The target is a copper-binding protein of the plastocyanin/azurin family from Methylosinus, and the binder is a 121-residue nanobody. A structure prediction model supplies every structure and outcome here, so none is a measurement.

Target sequence: MALSFGPSVAAEVRIENFAFTPAHLTVKAGDTIVFVNRDQAPHSIIGAMGKEEIFHSPEQMDEDESFRVTLPRPGEVSFRCGLHSHMSGTISVIP

Starting design: QVQLVESGGGLVQAGGSLRLSCAASGFAISDYVVHWYRQAPGKEREWVAAIPPDGDYTHYADSVKGRFTISRDNAKNTVYLQMNSLKPEDTAVYYCNVVLKLSDGRAEQYWGQGTQVTVSS

Here is the predicted structure of the unmutated complex.
């Protein structure tokens, strides 16, 4: 049986009741994070390092839809919902 | 006190149109995302449409895209749902909803009492 190397899912961030859980997380460079919308209302995920946008989900993630992102560079990532701008969080990416 | 009052529901034949209103008091709708939801008998409530504070970026459930249009009138503190090409499957109680951020950082949802829409075949 051949083993394959692929990105592992290091963390899941749930979107529920208009909040990210967890809102703050630490991952290693190269890890994959999965955002899953558990609200009936749609959400989107926009991530940035400083002023540089580094990922943008579809603009309308419906209930139970997910968005995967792989973060290859160390640094601090901020993320937010594009619809509900008060919903935000951070990812610390370590080497 | 935060209050949402829906109106404009009624009985309509398939293919017809209705416009629902959601009149808000106790907060300014210009500051918040306003949602429409609906609940058919024996079903869970489902999300229908949203209009964010910017007013120009409206979002819809797949089942209503192209038939429903959400809009707002900030001067009247009111959100509308224009429903065209109505189908029997659109029969439900329609609710408007807002999520307000409290001073302690928690989110609180507010709901109206709903307005009945019945689409006959």
């Amino acid at each position: 049986m051949a083993l394959s190397f692929g990105p592992s899912v290091a963390a899941e961030v749930r979107i529920e009741n208009f909040a990210f859980t967890p809102a703050h997380l630490t991952v290693k460079a190269g890890d994959t994070i999965v955002f899953v919308n558990r609200d009936q209302a749609p959400h989107s995920i926009i991530g940035a390092m400083g002023k540089e946008e580094i990922f943008h989900s579809p603009e309308q993630m419906d209930e139970d839809e997910s968005f995967r992102v792989t973060l290859p560079r160390p640094g601090e990532v901020s993320f937010r919902c594009g619809l509900h701008s008060h919903m935000s969080g951070t990812i610390s990416v370590i080497p | 006190q935060v209050q949402l009052v829906e109106s404009g529901g009624g009985l309509v034949q398939a293919g017809g149109s209705l416009r629902l209103s959601c009149a808000a008091s106790g907060f300014a709708i210009s500051d918040y995302v306003v949602h429409w939801y609906r609940q058919a008998p024996g079903k869970e409530r489902e999300w229908v449409a949203a209009i964010p504070p910017d007013g120009d970026y409206t979002h819809y459930a797949d089942s209503v895209k192209g038939r429903f249009t959400i809009s707002r009138d900030n001067a009247k503190n009111t959100v509308y749902l224009q429903m065209n090409s109505l189908k029997p499957e659109d029969t439900a109680v329609y609710y408007c909803n807002v999520v307000l951020k409290l001073s302690d950082g928690r989110a609180e949802q507010y709901w109206g009492q709903g307005t009945q829409v019945t689409v006959s075949s």

Numbering runs sequentially along each chain, not by an antibody scheme. The nanobody starts out against a patch of target loops. Its CDR1 meets target H84, CDR2 meets L83, and CDR3 reaches N17, F18 and H86. Its framework joins in, with W47 lying on target Q40, A41 and P42, and the backbones of R45 and Y60 hydrogen bonding to target Q40 and Q60.

## Step 1: P52L

Problem: Binder P52, in CDR2, only grazes target L83. What does the replacement P52L do?

Solution: It is predicted to bind far worse, with no reliable pose. The loop may depend on proline's rigidity in this setting.

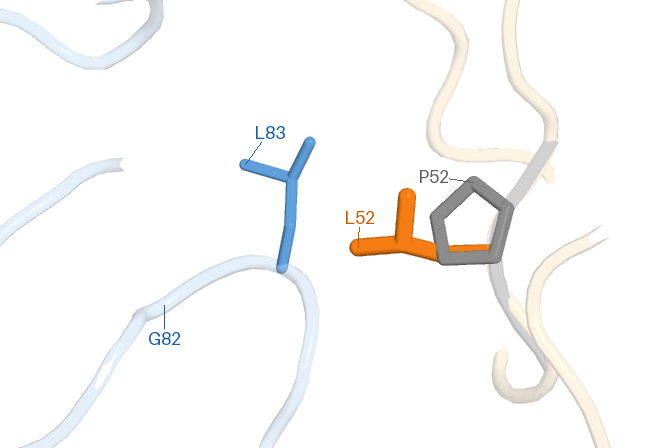
P52L overlaid on the earlier pose near target G82 and L83, with the old side chain gray, the new one orange and target residues blue. Throughout, dashed lines are the polar contacts of just the one model drawn; the discussion ignores those that don't recur across predictions.

## Step 2: H59N

Problem: Binder H59, also in CDR2, rests on target L83. How does H59N compare?

Solution: The variant is far inferior by the score and cannot be placed with confidence. Asparagine probably offers the leucine less surface than a ring does.

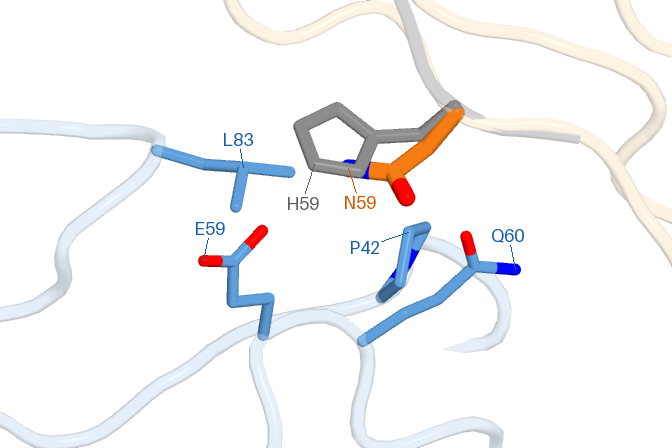
H59N overlaid on the earlier pose, with target P42, E59, Q60 and L83.

## Step 3: A107I

Problem: Binder A107, in CDR3, has no lasting contact with the target. What comes of A107I?

Solution: Predicted binding is better, and this becomes the current lead. I107 lies against target H86, apparently spanning a gap too wide for alanine.

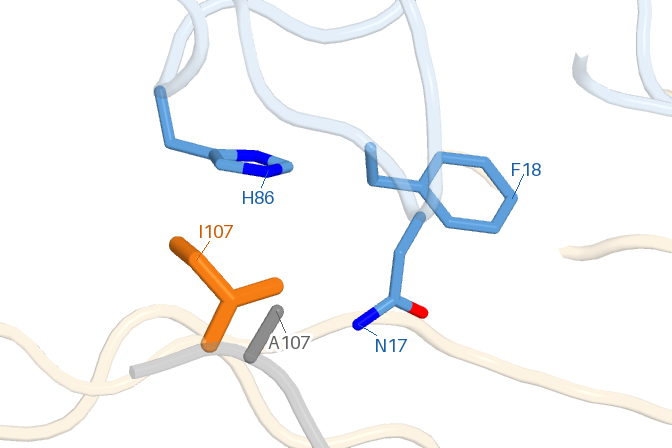
A107I with target N17, F18 and H86.

## Step 4: Y57K

Problem: Binder Y57, in CDR2, leans on target E59 and hydrogen bonds to it. How does Y57K fare?

Solution: It is predicted to bind far worse than the current lead, and its pose is uncertain. Lysine could pair with glutamate, but a flexible chain may be a poor substitute for the ring.

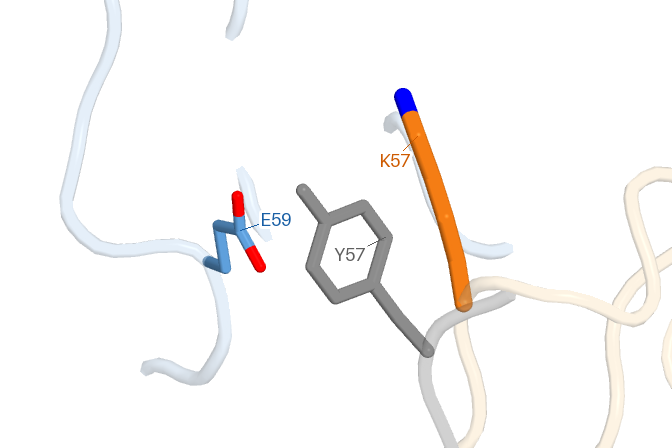
Y57K with target E59.

## Step 5: V33T

Problem: Binder V33, in CDR1, sits against target L83 and H84. What happens with V33T?

Solution: This design is far superior by the score and takes over as the current lead. T33 hydrogen bonds to the backbone of target L83. Threonine keeps valine's shape while adding a hydroxyl, which likely satisfies a polar group that valine could only cover.

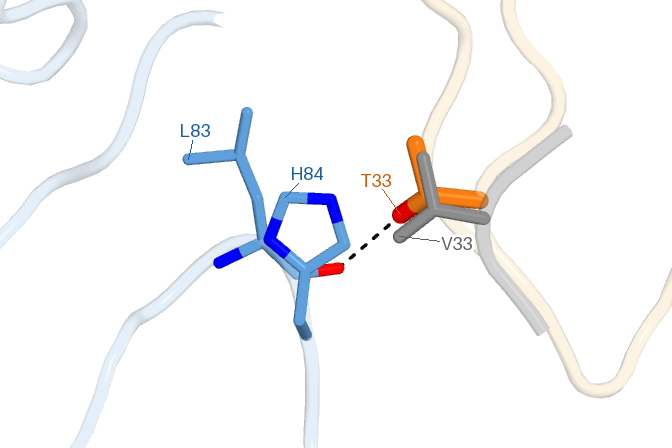
V33T with target L83 and H84.

## Step 6: P52L

Problem: With T33 and I107 in place, binder P52 has no consistent target contact. What does P52L do here?

Solution: Again the prediction is far worse binding, without a trustworthy pose. The two earlier replacements are evidently not enough to accommodate leucine.

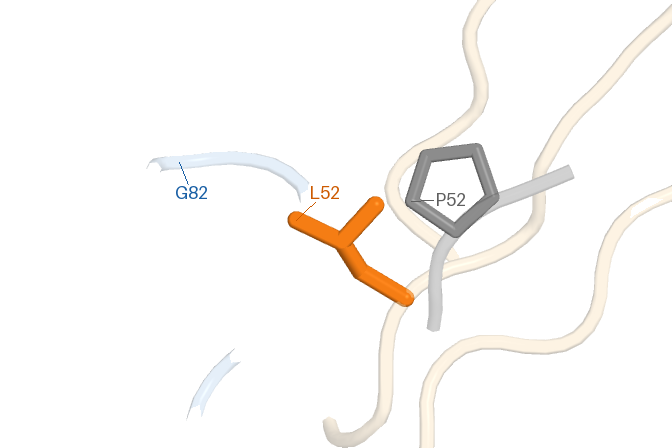
P52L with target G82.

## Step 7: Y32E, P52L and V99P

Problem: Binder Y32 in CDR1 and P52 hold no steady contacts, while V99 in CDR3 touches target F18. What do Y32E, P52L and V99P do together?

Solution: The trio is predicted to bind better, and all three enter the current lead. E32 hydrogen bonds to target H86, L52 meets L83, and P99 stays on F18. Binder I107 also reaches F18, while Y57 stops leaning on target E59. Leucine 52 now fits, perhaps because its partners settle the loops, but this step cannot divide the credit.

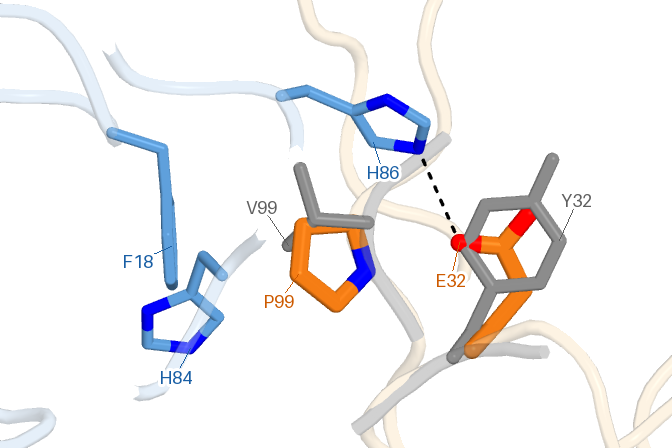
V99P and Y32E with target F18, H84 and H86.

## Step 8: L52D, P99G and I107Y

Problem: Binder L52 touches target L83, P99 touches F18, and I107 touches F18 and H86. What follows from L52D, P99G and I107Y?

Solution: The result is far inferior by the score, with no dependable pose. A charge beside leucine, a looser loop or a bulkier ring could each be responsible.

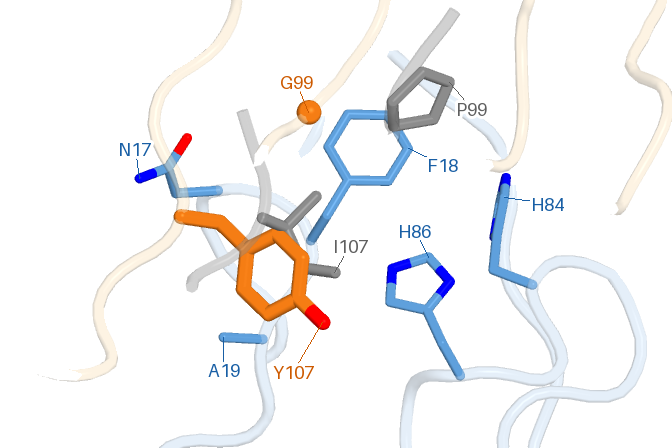
I107Y and P99G with target N17, F18, A19, H84 and H86.

## Step 9: E32K, T33V and P99I

Problem: Binder E32 bonds to target H86, T33 bonds to the L83 backbone and touches H84, and P99 meets F18. What about E32K, T33V and P99I?

Solution: Predicted binding is far worse, and no clear pose emerges. Losing the threonine hydroxyl plausibly contributes, given step 5, though the other two may hurt too.

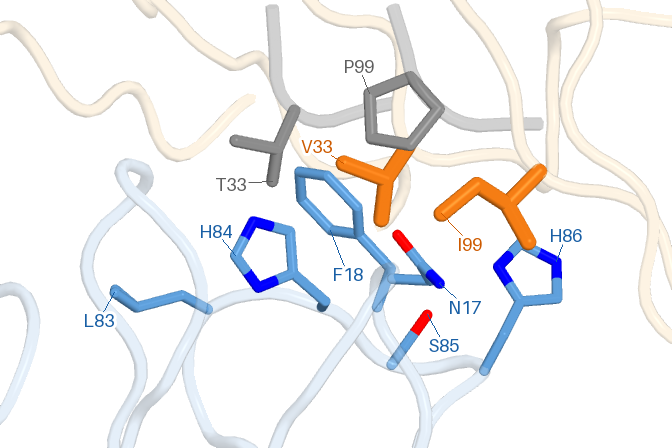
T33V and P99I with target N17, F18, L83, H84, S85 and H86.

## Step 10: L52Y, P99L and K101H

Problem: Binder L52 and P99 cover target L83 and F18, and K101 in CDR3 lies along target H86. How do L52Y, P99L and K101H fare?

Solution: By the score they are far inferior, and the pose is unresolved. Larger side chains at 52 and 99 may crowd the interface.

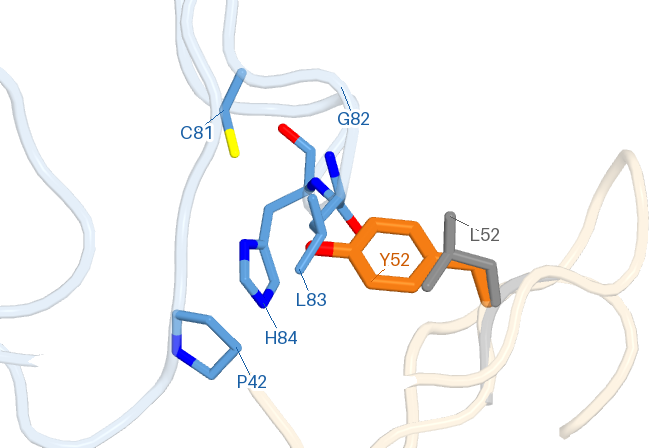
L52Y overlaid on the earlier pose, with target P42, C81, G82, L83 and H84.

## Step 11: L52D, K101L and I107R

Problem: Binder L52 contacts target L83, K101 contacts H86, and I107 contacts F18 and H86. What is the effect of L52D, K101L and I107R?

Solution: This set is predicted to bind far worse and lacks a convincing pose. Two nonpolar contacts become charged, a likely cost, although no replacement is isolated.

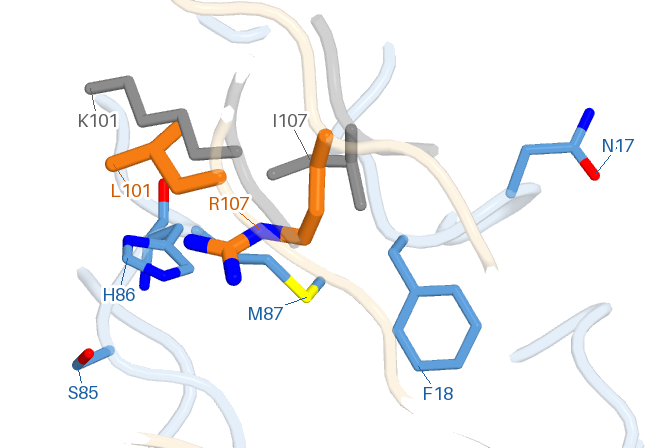
I107R and K101L overlaid on the earlier pose, with target N17, F18, S85, H86 and M87.

## Step 12: K101E

Problem: Binder K101 runs alongside target H86. What does reversing its charge with K101E do?

Solution: The two designs are about level by the score, so K101 stays. E101 keeps the contact and adds a hydrogen bond to H86, which may be too exposed to water to count for much.

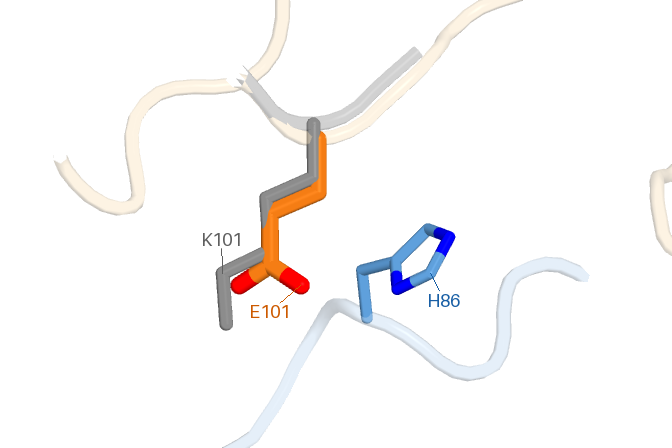
K101E with target H86.

## Step 13: P99R

Problem: Binder P99 rests on the ring of target F18. How does P99R compare?

Solution: Arginine is predicted to bind far worse, leaving the pose in doubt. A long, charged side chain probably fits badly where compact proline sits.

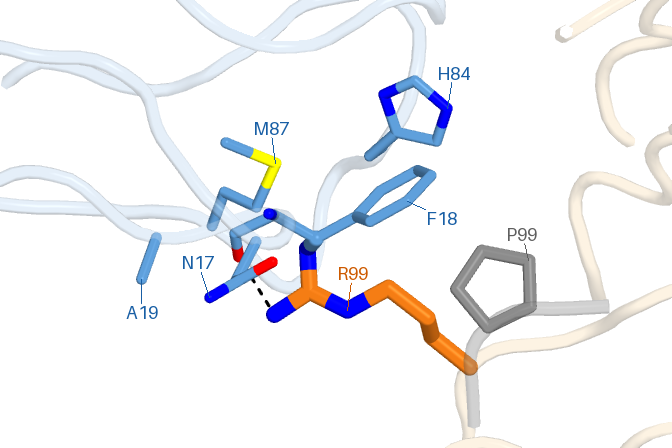
P99R with target N17, F18, A19, H84 and M87.

## Step 14: E32Y

Problem: Binder E32 hydrogen bonds to target H86. What happens when E32Y restores the starting residue?

Solution: The reversion is far inferior by the score, with no reliable placement. This isolates one part of step 7: the current lead depends on glutamate, probably through its bond to H86.

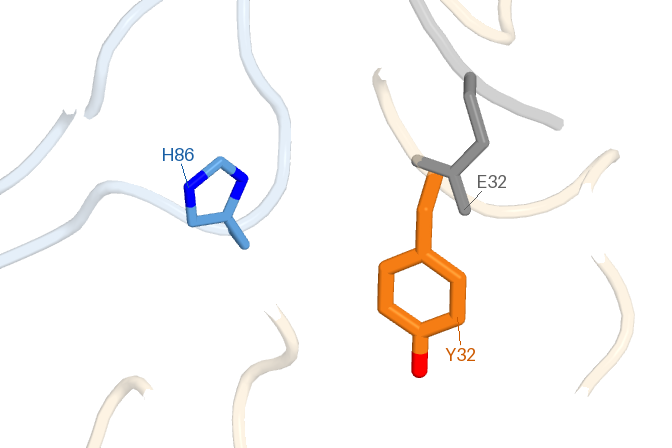
E32Y with target H86.

## Step 15: T33S, H59I and P99L

Problem: Binder T33 engages target L83 and H84, H59 touches target E59 and L83 and bonds to Q60, and P99 meets F18. What do T33S, H59I and P99L bring?

Solution: Predicted binding is far worse, and the nanobody shifts. S33 bonds to target S85 instead, I59 lacks the Q60 bond, and L99 spreads onto H84 and M87. Binder H35 and Y37 gain contacts with target L83 and A41, respectively, but R45 loses its backbone bond to Q40, and W47 leaves Q40 and A41. The new contacts apparently cannot repay those losses.

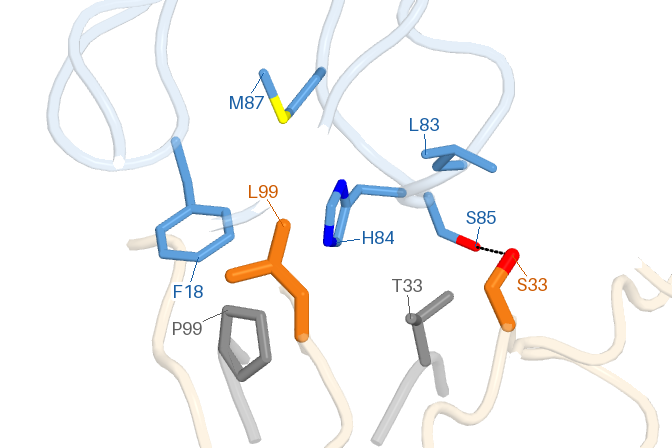
P99L and T33S with target F18, L83, H84, S85 and M87.

## Step 16: P99L

Problem: Binder P99 touches target F18. What does P99L do alone?

Solution: It is far inferior by the score. L99 reaches target F18, H84 and M87, but binder I107 loses F18. Leucine may displace its neighbor or relax a loop shape that proline holds, so touching more of the target need not help.

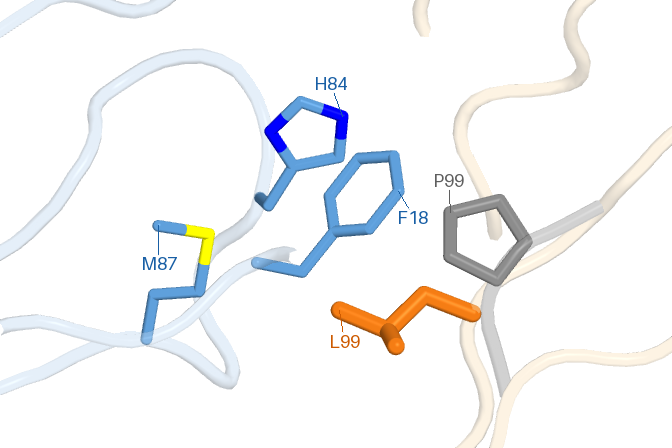
P99L with target F18, H84 and M87.

## Step 17: K101Q

Problem: Binder K101 lies against target H86. How does the neutral replacement K101Q fare?

Solution: Predicted binding barely changes, and the current lead stands. Q101 keeps the H86 contact. With lysine, glutamate and glutamine performing alike, charge seems unimportant here.

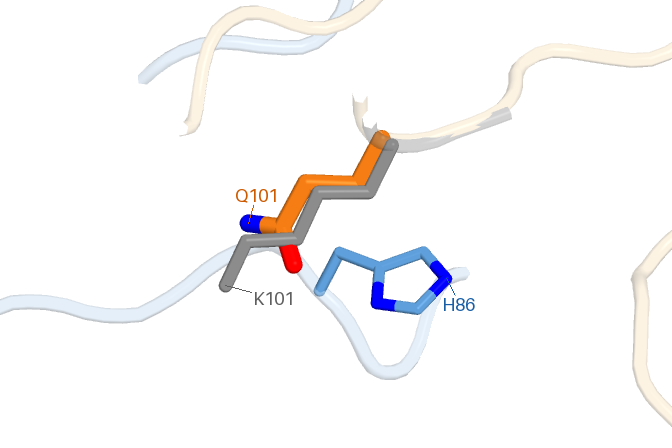
K101Q with target H86.

## Step 18: E32Q

Problem: The carboxylate of binder E32 bonds to target H86. What does an amide do in its place, with E32Q?

Solution: It is predicted to bind worse, though less severely than tyrosine. Q32 keeps no steady contact. Since the shapes are similar, the negative charge is probably what holds the histidine.

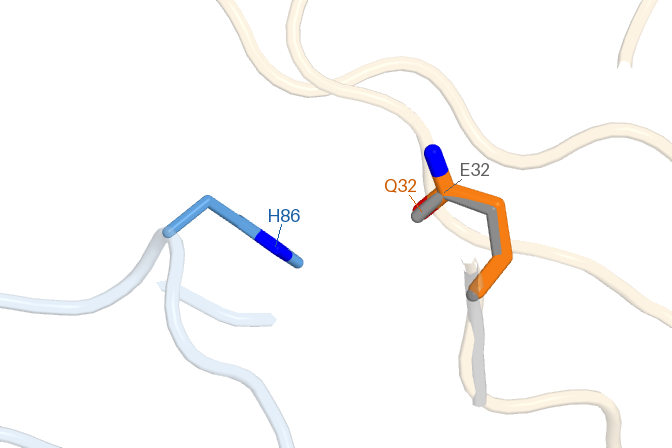
E32Q with target H86.

## What this target wants

The best design is the one from step 7, carrying Y32E, V33T, P52L, V99P and A107I. It is predicted to bind far better than the start, with a confidently modelled interface.

Final design: QVQLVESGGGLVQAGGSLRLSCAASGFAISDETVHWYRQAPGKEREWVAAILPDGDYTHYADSVKGRFTISRDNAKNTVYLQMNSLKPEDTAVYYCNVPLKLSDGRIEQYWGQGTQVTVSS

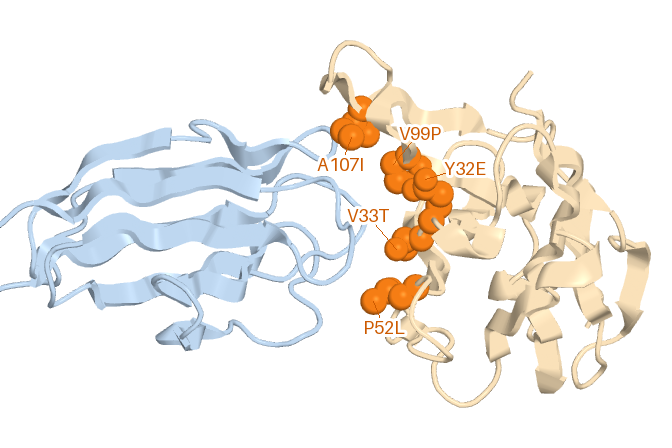
The final complex, with the target pale blue, the binder pale orange and the side chains that differ from the start as orange spheres.

The predictions favor specific polar partners for the target loop from L83 to H86: glutamate at binder position 32 for H86, and threonine at 33 for the L83 backbone, with binder H35 bonding to H84. Around target F18, they favor compact proline at 99 and isoleucine at 107, which also covers H86.

Binder L52 covers target L83, but succeeds only alongside E32 and P99. Binder H59 and Y57 are worth keeping, as are the framework contacts of R45, W47 and Y60. Position 101 accepts long polar side chains regardless of charge.

The predictions argue against losing the charge at 32, losing the hydroxyl at 33, or putting leucine or arginine at 99. Charged residues at 52 and 107 also look unpromising, though they appear only in combinations.